Engineer: The target is the putative DNA-binding protein YizB from Bacillaceae: METDKWQLQFKKGVIELMIMLLIKEKAYYGYELTAALKDTTYLGLSDGAIYPILKRLEKNGWTYSYWDTPEDGPRRKYYQLTEKGATALEKRLEVFMYSADMIQSIKGGD

The starting antibody Fv, with heavy (HC) and light (LC) chains each numbered sequentially, is: VH: DVQLQQSGAELVRPGASVKLSCKASGYTFTDYWMHWVKQTPVHGLEWIGAIDIENGKTAYSQKFKGKATKTADKSSSTAYMELRSLTSEDSAVYYCTIELKGSRVLQYWGQGTLVTVSS VL: DIVMTQSPKSMSMSVGERVTLSCKASENIDGVVSWYQQKPEQSPKLLIYGVKVRRTGVPDRFTGSGSATDFTLTLSSVQAEDLADYYCGQFSGSRVTFGAGTKLELK

Analyst: All structures and effects on binding here are computed, not measured.

Engineer: The first round is LC Y49I, in the framework. What happens?

Analyst: It ranks lower than the start. An aromatic side chain becomes a branched aliphatic one, but neither design has a reliable placement on the target, so contacts cannot say why.

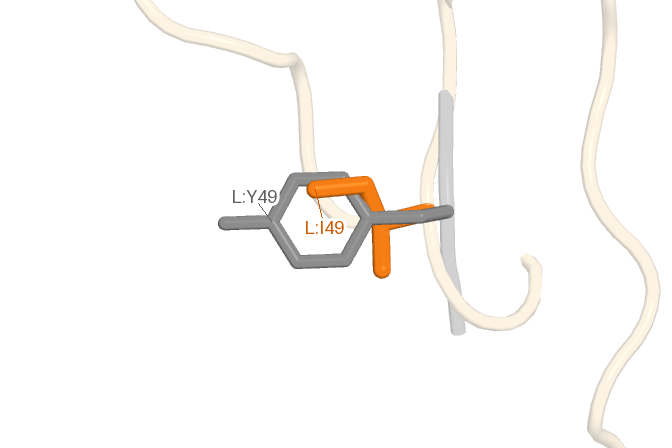
LC Y49I, with the old side chain gray and the new one orange; target residues, blue in the close-ups, are too distant to appear here. Throughout, dashed lines are the polar contacts of just the one model drawn; the text counts only contacts that most of the models share.

Engineer: What about LC R55Y, in CDR-L2?

Analyst: Computed binding goes down from the start. A positive charge gives way to an aromatic ring, and the binding mode stays uncertain.

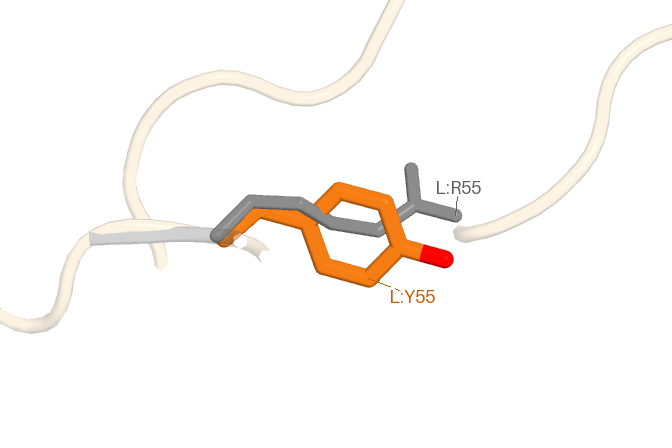
LC R55Y, with no target residue near enough to draw.

Engineer: And HC G102N + LC D30E + LC R95P?

Analyst: The calculation disfavors the set. It alters CDR-H3, CDR-L1 and CDR-L3 together, with no trustworthy complex to help separate their effects.

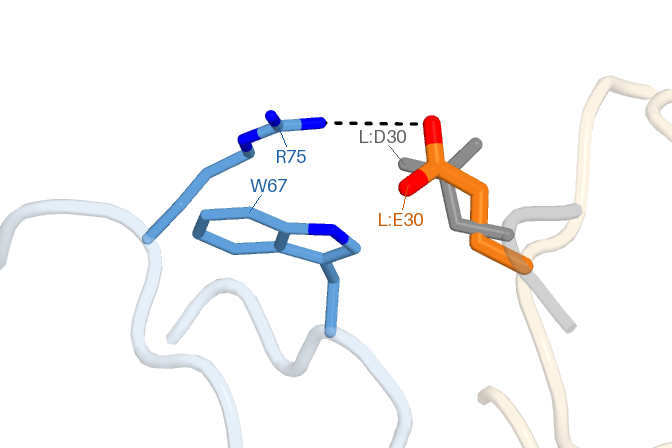
LC D30E with target Trp67 and Arg75.

Engineer: How does HC L100N + HC K101E + HC G102S fare?

Analyst: It is expected to reduce affinity. CDR-H3 becomes more polar and more negative, though where it would sit remains unclear.

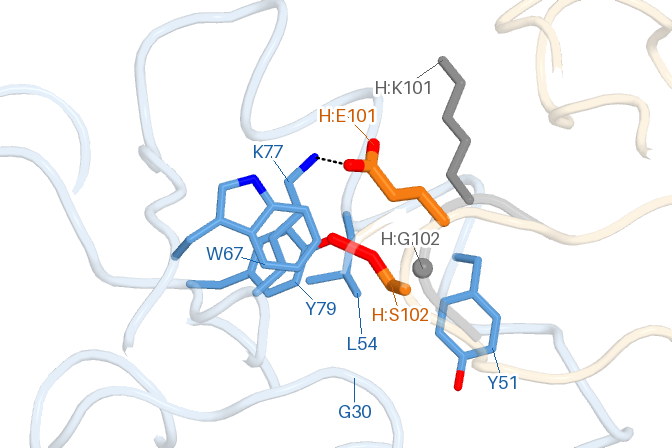
HC G102S + HC K101E with target residues including Tyr51, Trp67 and Lys77.

Engineer: What comes of HC R104H + LC D30W + LC V32L?

Analyst: This also ranks lower than the start. Two charged side chains become rings and CDR-L1 gains bulk, without producing a dependable pose.

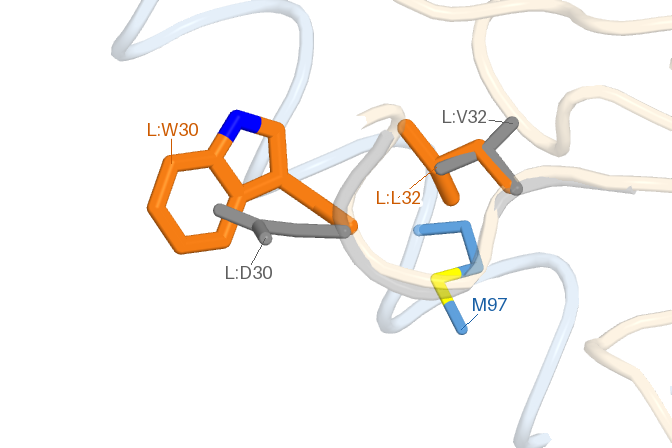
LC D30W + LC V32L with target Met97.

Engineer: And HC R104L alone?

Analyst: Computed binding goes down, so the start remains the best design so far. Arginine seems to suit this CDR-H3 position better than leucine, but there are no reliable contacts to explain it.

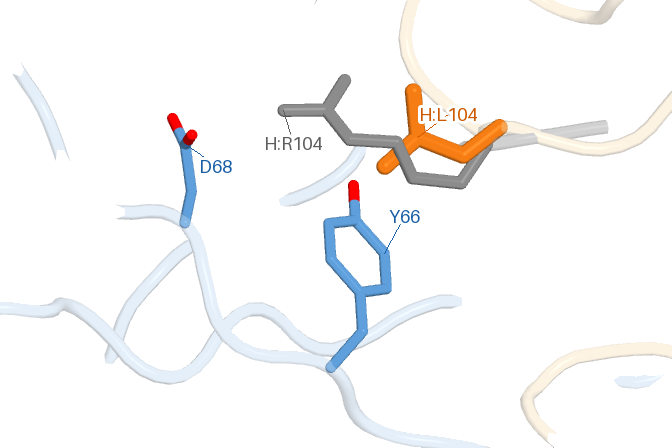
HC R104L with target Tyr66 and Asp68.

Engineer: What does HC L100K + HC G102R + LC R54Q do?

Analyst: It is expected to enhance affinity, and all three substitutions carry forward. The Fv now has a well-defined pose. In CDR-H3, HC Arg102 forms a salt bridge with target Glu32, hydrogen-bonds to the backbone of target Ala27, and rests against target Ala27 and Tyr78. Its own backbone bonds to target Tyr66. Arginine offers reach and charge that glycine lacks, which may outweigh the nearby positive charge of target Lys26.

HC Lys100 hydrogen-bonds to the backbone of target Lys24 and lies against target Glu25, while LC Gln54 in CDR-L2 only grazes target Glu83. The round does not isolate any one contribution.

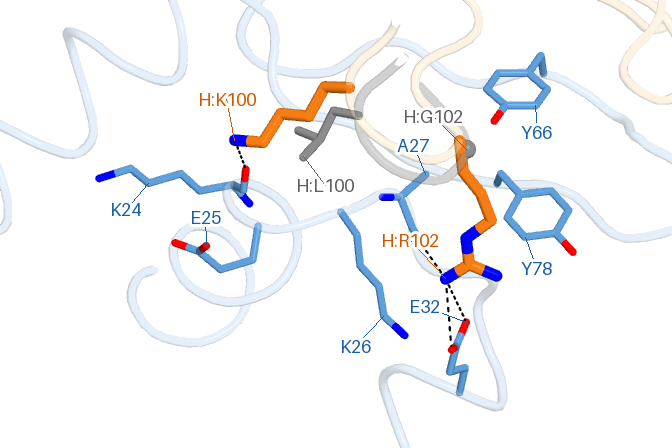
HC G102R + HC L100K with target residues including Lys24, Ala27, Glu32 and Tyr78.

Engineer: On that design, what about LC V53A?

Analyst: It ranks far higher and becomes the best design so far. Both valine and alanine at this CDR-L2 position touch target Thr82, so the contact changes lie elsewhere. LC Val32 now meets target Tyr64, and LC Tyr49 gains packing against target Thr82 and a hydrogen bond to target Glu83. The backbone of LC Gly93 loses its bond to target Asp68. The smaller side chain may let the neighboring LC surface settle closer.

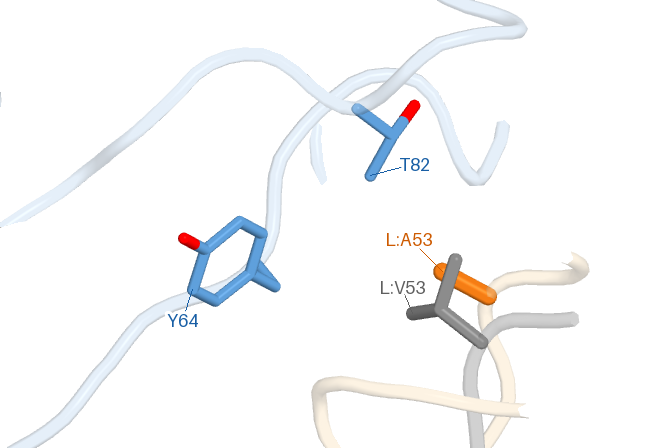
LC V53A with target Tyr64 and Thr82.

Engineer: Next is HC R102M + HC R104V + LC D30I. How does it compare?

Analyst: Computed binding drops sharply. Each position loses a salt bridge: HC 102 with target Glu32, HC 104 with target Asp68, and LC 30 with target Arg75. The replacements still lie against target Tyr78, Tyr66 and Trp67, respectively, suggesting that hydrophobic contact alone is a poor exchange for paired charges. HC 102 also loses its hold on target Ala27, and LC Val32 leaves target Tyr64.

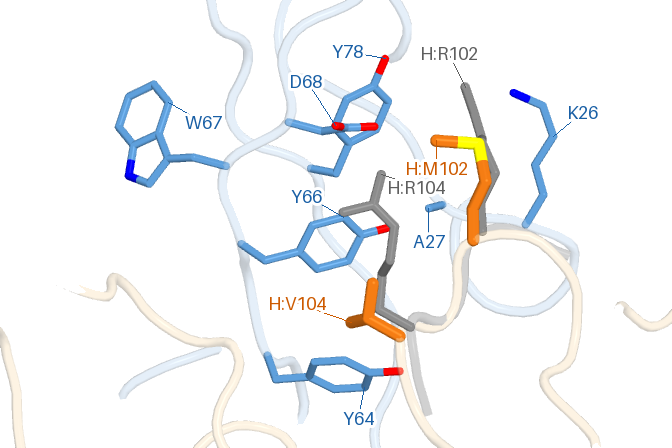
HC R102M + HC R104V with target residues including Ala27, Tyr66, Asp68 and Tyr78.

Engineer: And LC G50W + LC A53S + LC T56Y, all in CDR-L2?

Analyst: The calculation strongly disfavors them. Beforehand, LC Gly50 skims target Tyr64, LC Ala53 touches target Thr82, and LC Thr56 hydrogen-bonds to target Glu83 through both backbone and side chain. Afterward, the Fv cannot be placed reliably. Two large rings may crowd a loop that fits closely.

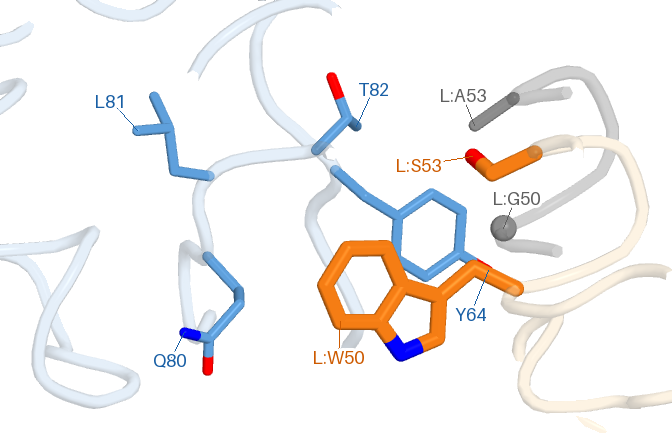
LC G50W + LC A53S with target Tyr64, Gln80, Leu81 and Thr82.

Engineer: What happens with HC K100E + HC R104I + LC Y49A?

Analyst: It ranks far lower, and the pose becomes uncertain. Isoleucine cannot reproduce the salt bridge from HC Arg104 to target Asp68. Alanine lacks the ring and hydroxyl with which LC Tyr49 contacts target Tyr64 and Thr82 and bonds to target Glu83. HC Lys100 by now only brushes target Lys24 and Glu25, so its charge reversal is harder to interpret.

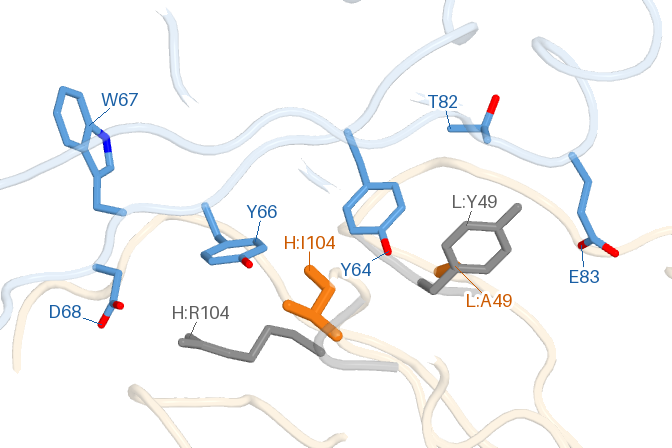
HC R104I + LC Y49A with target residues including Tyr64, Asp68 and Glu83.

Engineer: How about HC R102Q + LC Y49I + LC G50F?

Analyst: That is expected to reduce affinity greatly, and no clear binding mode remains. Glutamine lacks the charge that pairs HC Arg102 with target Glu32, and isoleucine cannot make the hydrogen bonds from LC Tyr49 to target Glu83. Phenylalanine adds bulk where LC Gly50 sits beside target Tyr64. Any of these could contribute.

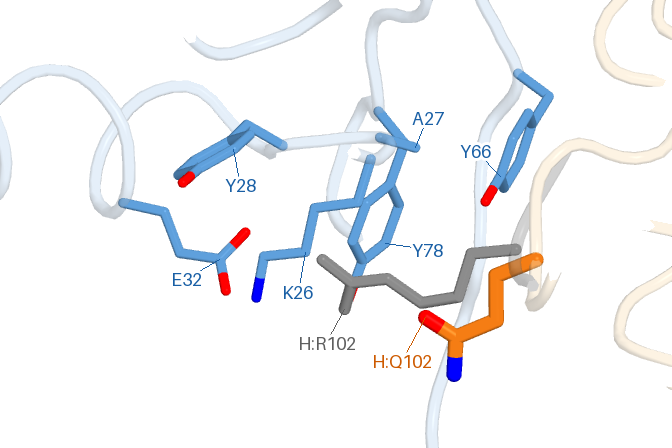
HC R102Q with target residues including Ala27, Glu32 and Tyr78.

Engineer: What does LC D30E do by itself?

Analyst: Computed binding is about the same, and aspartate stays. Either acid in this CDR-L1 position lies against target Trp67, shares a backbone-to-backbone hydrogen bond with it, and pairs with target Arg75. The site appears to tolerate the extra methylene.

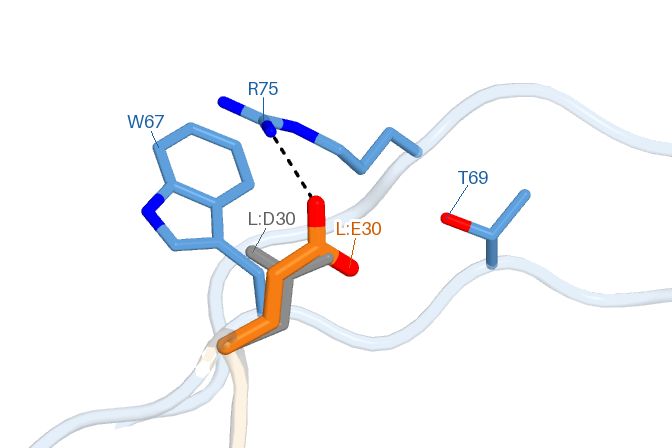
LC D30E with target Trp67, Thr69 and Arg75.

Engineer: And HC K100P + HC R102N + LC Q54R?

Analyst: The combination ranks much lower. HC Asn102 keeps only the backbone bond to target Tyr66, giving up target Ala27, Glu32 and Tyr78. HC Pro100 loses lysine's faint contacts, and HC Val105 leaves target Tyr64. LC 54 grazes target Glu83 either way. A short, neutral residue at HC 102 is a plausible cause, though proline may also reshape the loop.

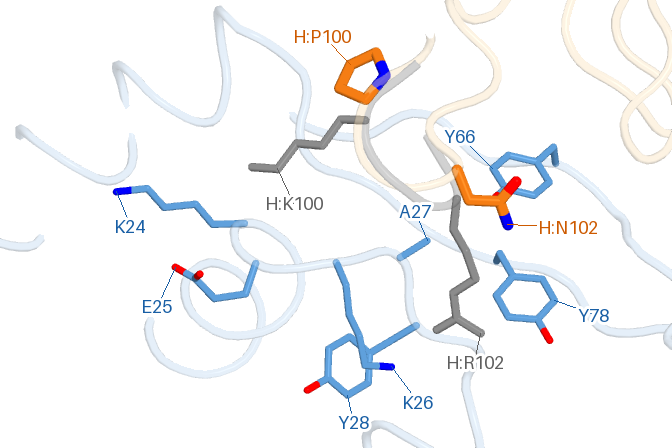
HC R102N + HC K100P with target residues including Lys24, Ala27, Tyr66 and Tyr78.

Engineer: What comes of HC K101Y + HC Q107A + LC K52S?

Analyst: Computed binding goes up, making this the best design so far. In CDR-H3, HC Tyr101 rests against target Lys26, whereas the lysine it replaces has no lasting contact. HC 107 in the same loop and LC 52 in CDR-L2 have no stable target contact before or after. A ring should suit a neighboring lysine better than another positive charge does, but the other two substitutions may also matter.

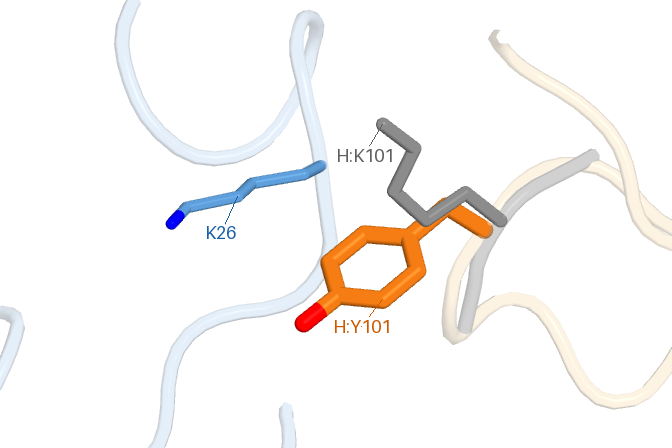
HC K101Y with target Lys26.

Engineer: With those three in place, how does LC D30H fare?

Analyst: It is disfavored by the calculation. Histidine keeps the packing and backbone bond with target Trp67 but loses the salt bridge to target Arg75. Farther away, HC Tyr101 leaves target Lys26, and HC Arg102 loses its hydrogen bond to target Ala27 and its salt bridge to target Glu32. The acid may therefore help position the whole Fv.

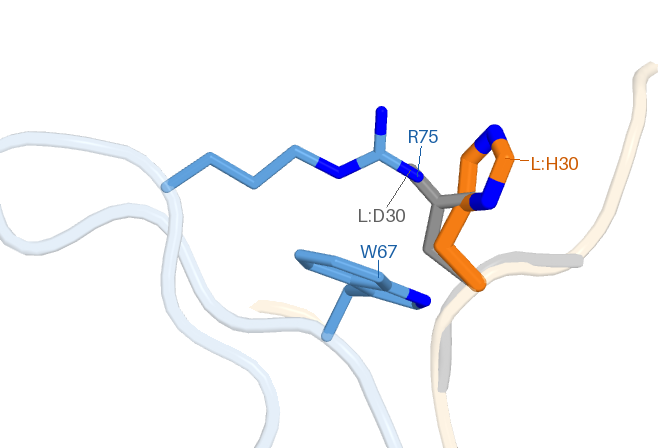
LC D30H with target Trp67 and Arg75.

Engineer: What about HC K100D + LC G31F + LC Y49R?

Analyst: Computed binding falls steeply, leaving no dependable pose. Aspartate puts a negative charge where HC Lys100 brushes target Glu25, and phenylalanine adds bulk where LC Gly31 in CDR-L1 skims target Tyr66. A flexible arginine may also fit poorly where LC Tyr49 meets target Tyr64, Thr82 and Glu83. These possibilities cannot be separated.

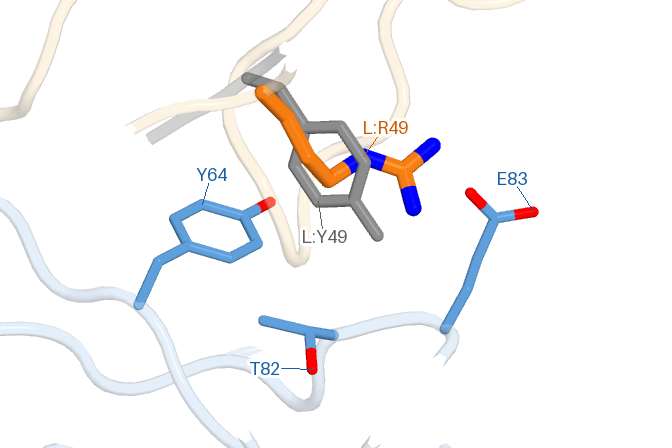
LC Y49R with target Tyr64, Thr82 and Glu83.

Engineer: And HC R104P + LC Y49F + LC R55L?

Analyst: It ranks far lower than the best design so far, with its placement unresolved. Proline removes the HC Arg104 side chain that lies on target Tyr66 and pairs with target Asp68. Phenylalanine keeps the ring of LC Tyr49 but lacks the hydroxyl for bonding to target Glu83, which LC Arg55 only lightly touches. Lost polar contacts or a distorted CDR-H3 could account for the result.

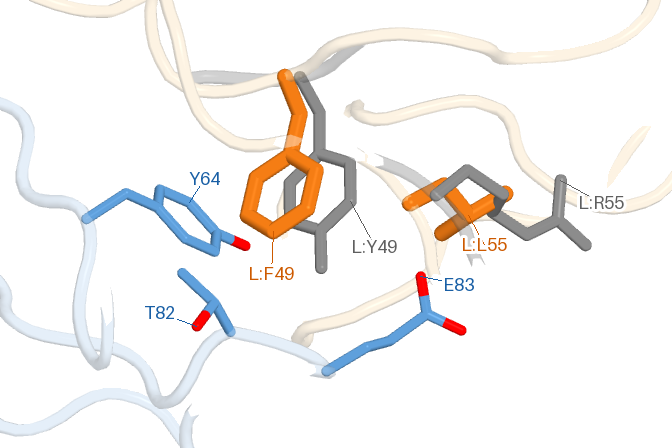
LC Y49F + LC R55L with target Tyr64, Thr82 and Glu83.

Engineer: Which design is best overall?

Analyst: The one carrying HC L100K + HC K101Y + HC G102R + HC Q107A + LC K52S + LC V53A + LC R54Q. It ranks far higher than the start and has a confidently predicted interface. Its sequence is: VH: DVQLQQSGAELVRPGASVKLSCKASGYTFTDYWMHWVKQTPVHGLEWIGAIDIENGKTAYSQKFKGKATKTADKSSSTAYMELRSLTSEDSAVYYCTIEKYRSRVLAYWGQGTLVTVSS VL: DIVMTQSPKSMSMSVGERVTLSCKASENIDGVVSWYQQKPEQSPKLLIYGVSAQRTGVPDRFTGSGSATDFTLTLSSVQAEDLADYYCGQFSGSRVTFGAGTKLELK

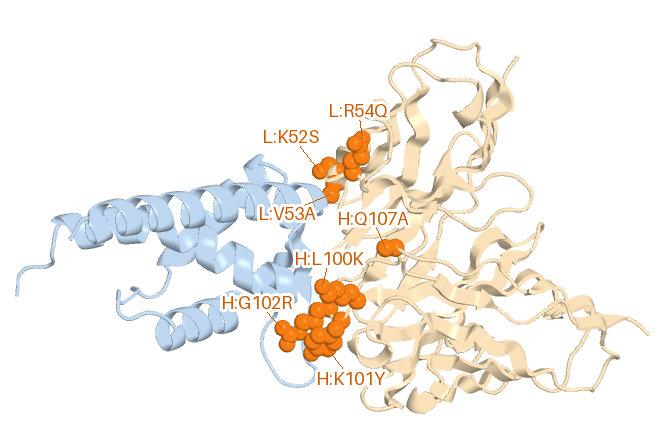
The whole final complex, with the target pale blue, the binder pale orange, and side chains that differ from the start as orange spheres.

Engineer: So what does this target want from a binder?

Analyst: The predictions favor charged side chains that lie against the target's aromatic rings while reaching an opposite charge. HC Arg102 does this with target Tyr78 and Glu32, HC Arg104 with target Tyr66 and Asp68, and aspartate or glutamate at LC 30 with target Trp67 and Arg75.

They also favor a close fit around target Tyr64, Thr82 and Glu83. LC Tyr49 supplies a ring and hydroxyl, LC Thr56 and the backbone of HC Ser103 supply hydrogen bonds, and HC Val105 and LC Val32 provide compact hydrophobic contacts. A small alanine is strongly preferred to valine at LC 53. Beside target Lys26, tyrosine at HC 101 belongs to a favored set.

The calculation disfavors removing those paired charges, replacing LC Tyr49, putting an acid or proline at HC 100, and adding large rings at LC 31, 50 or 56. Most of those warnings come from combined substitutions, so the preferences at LC 30 and LC 53 are the most directly supported.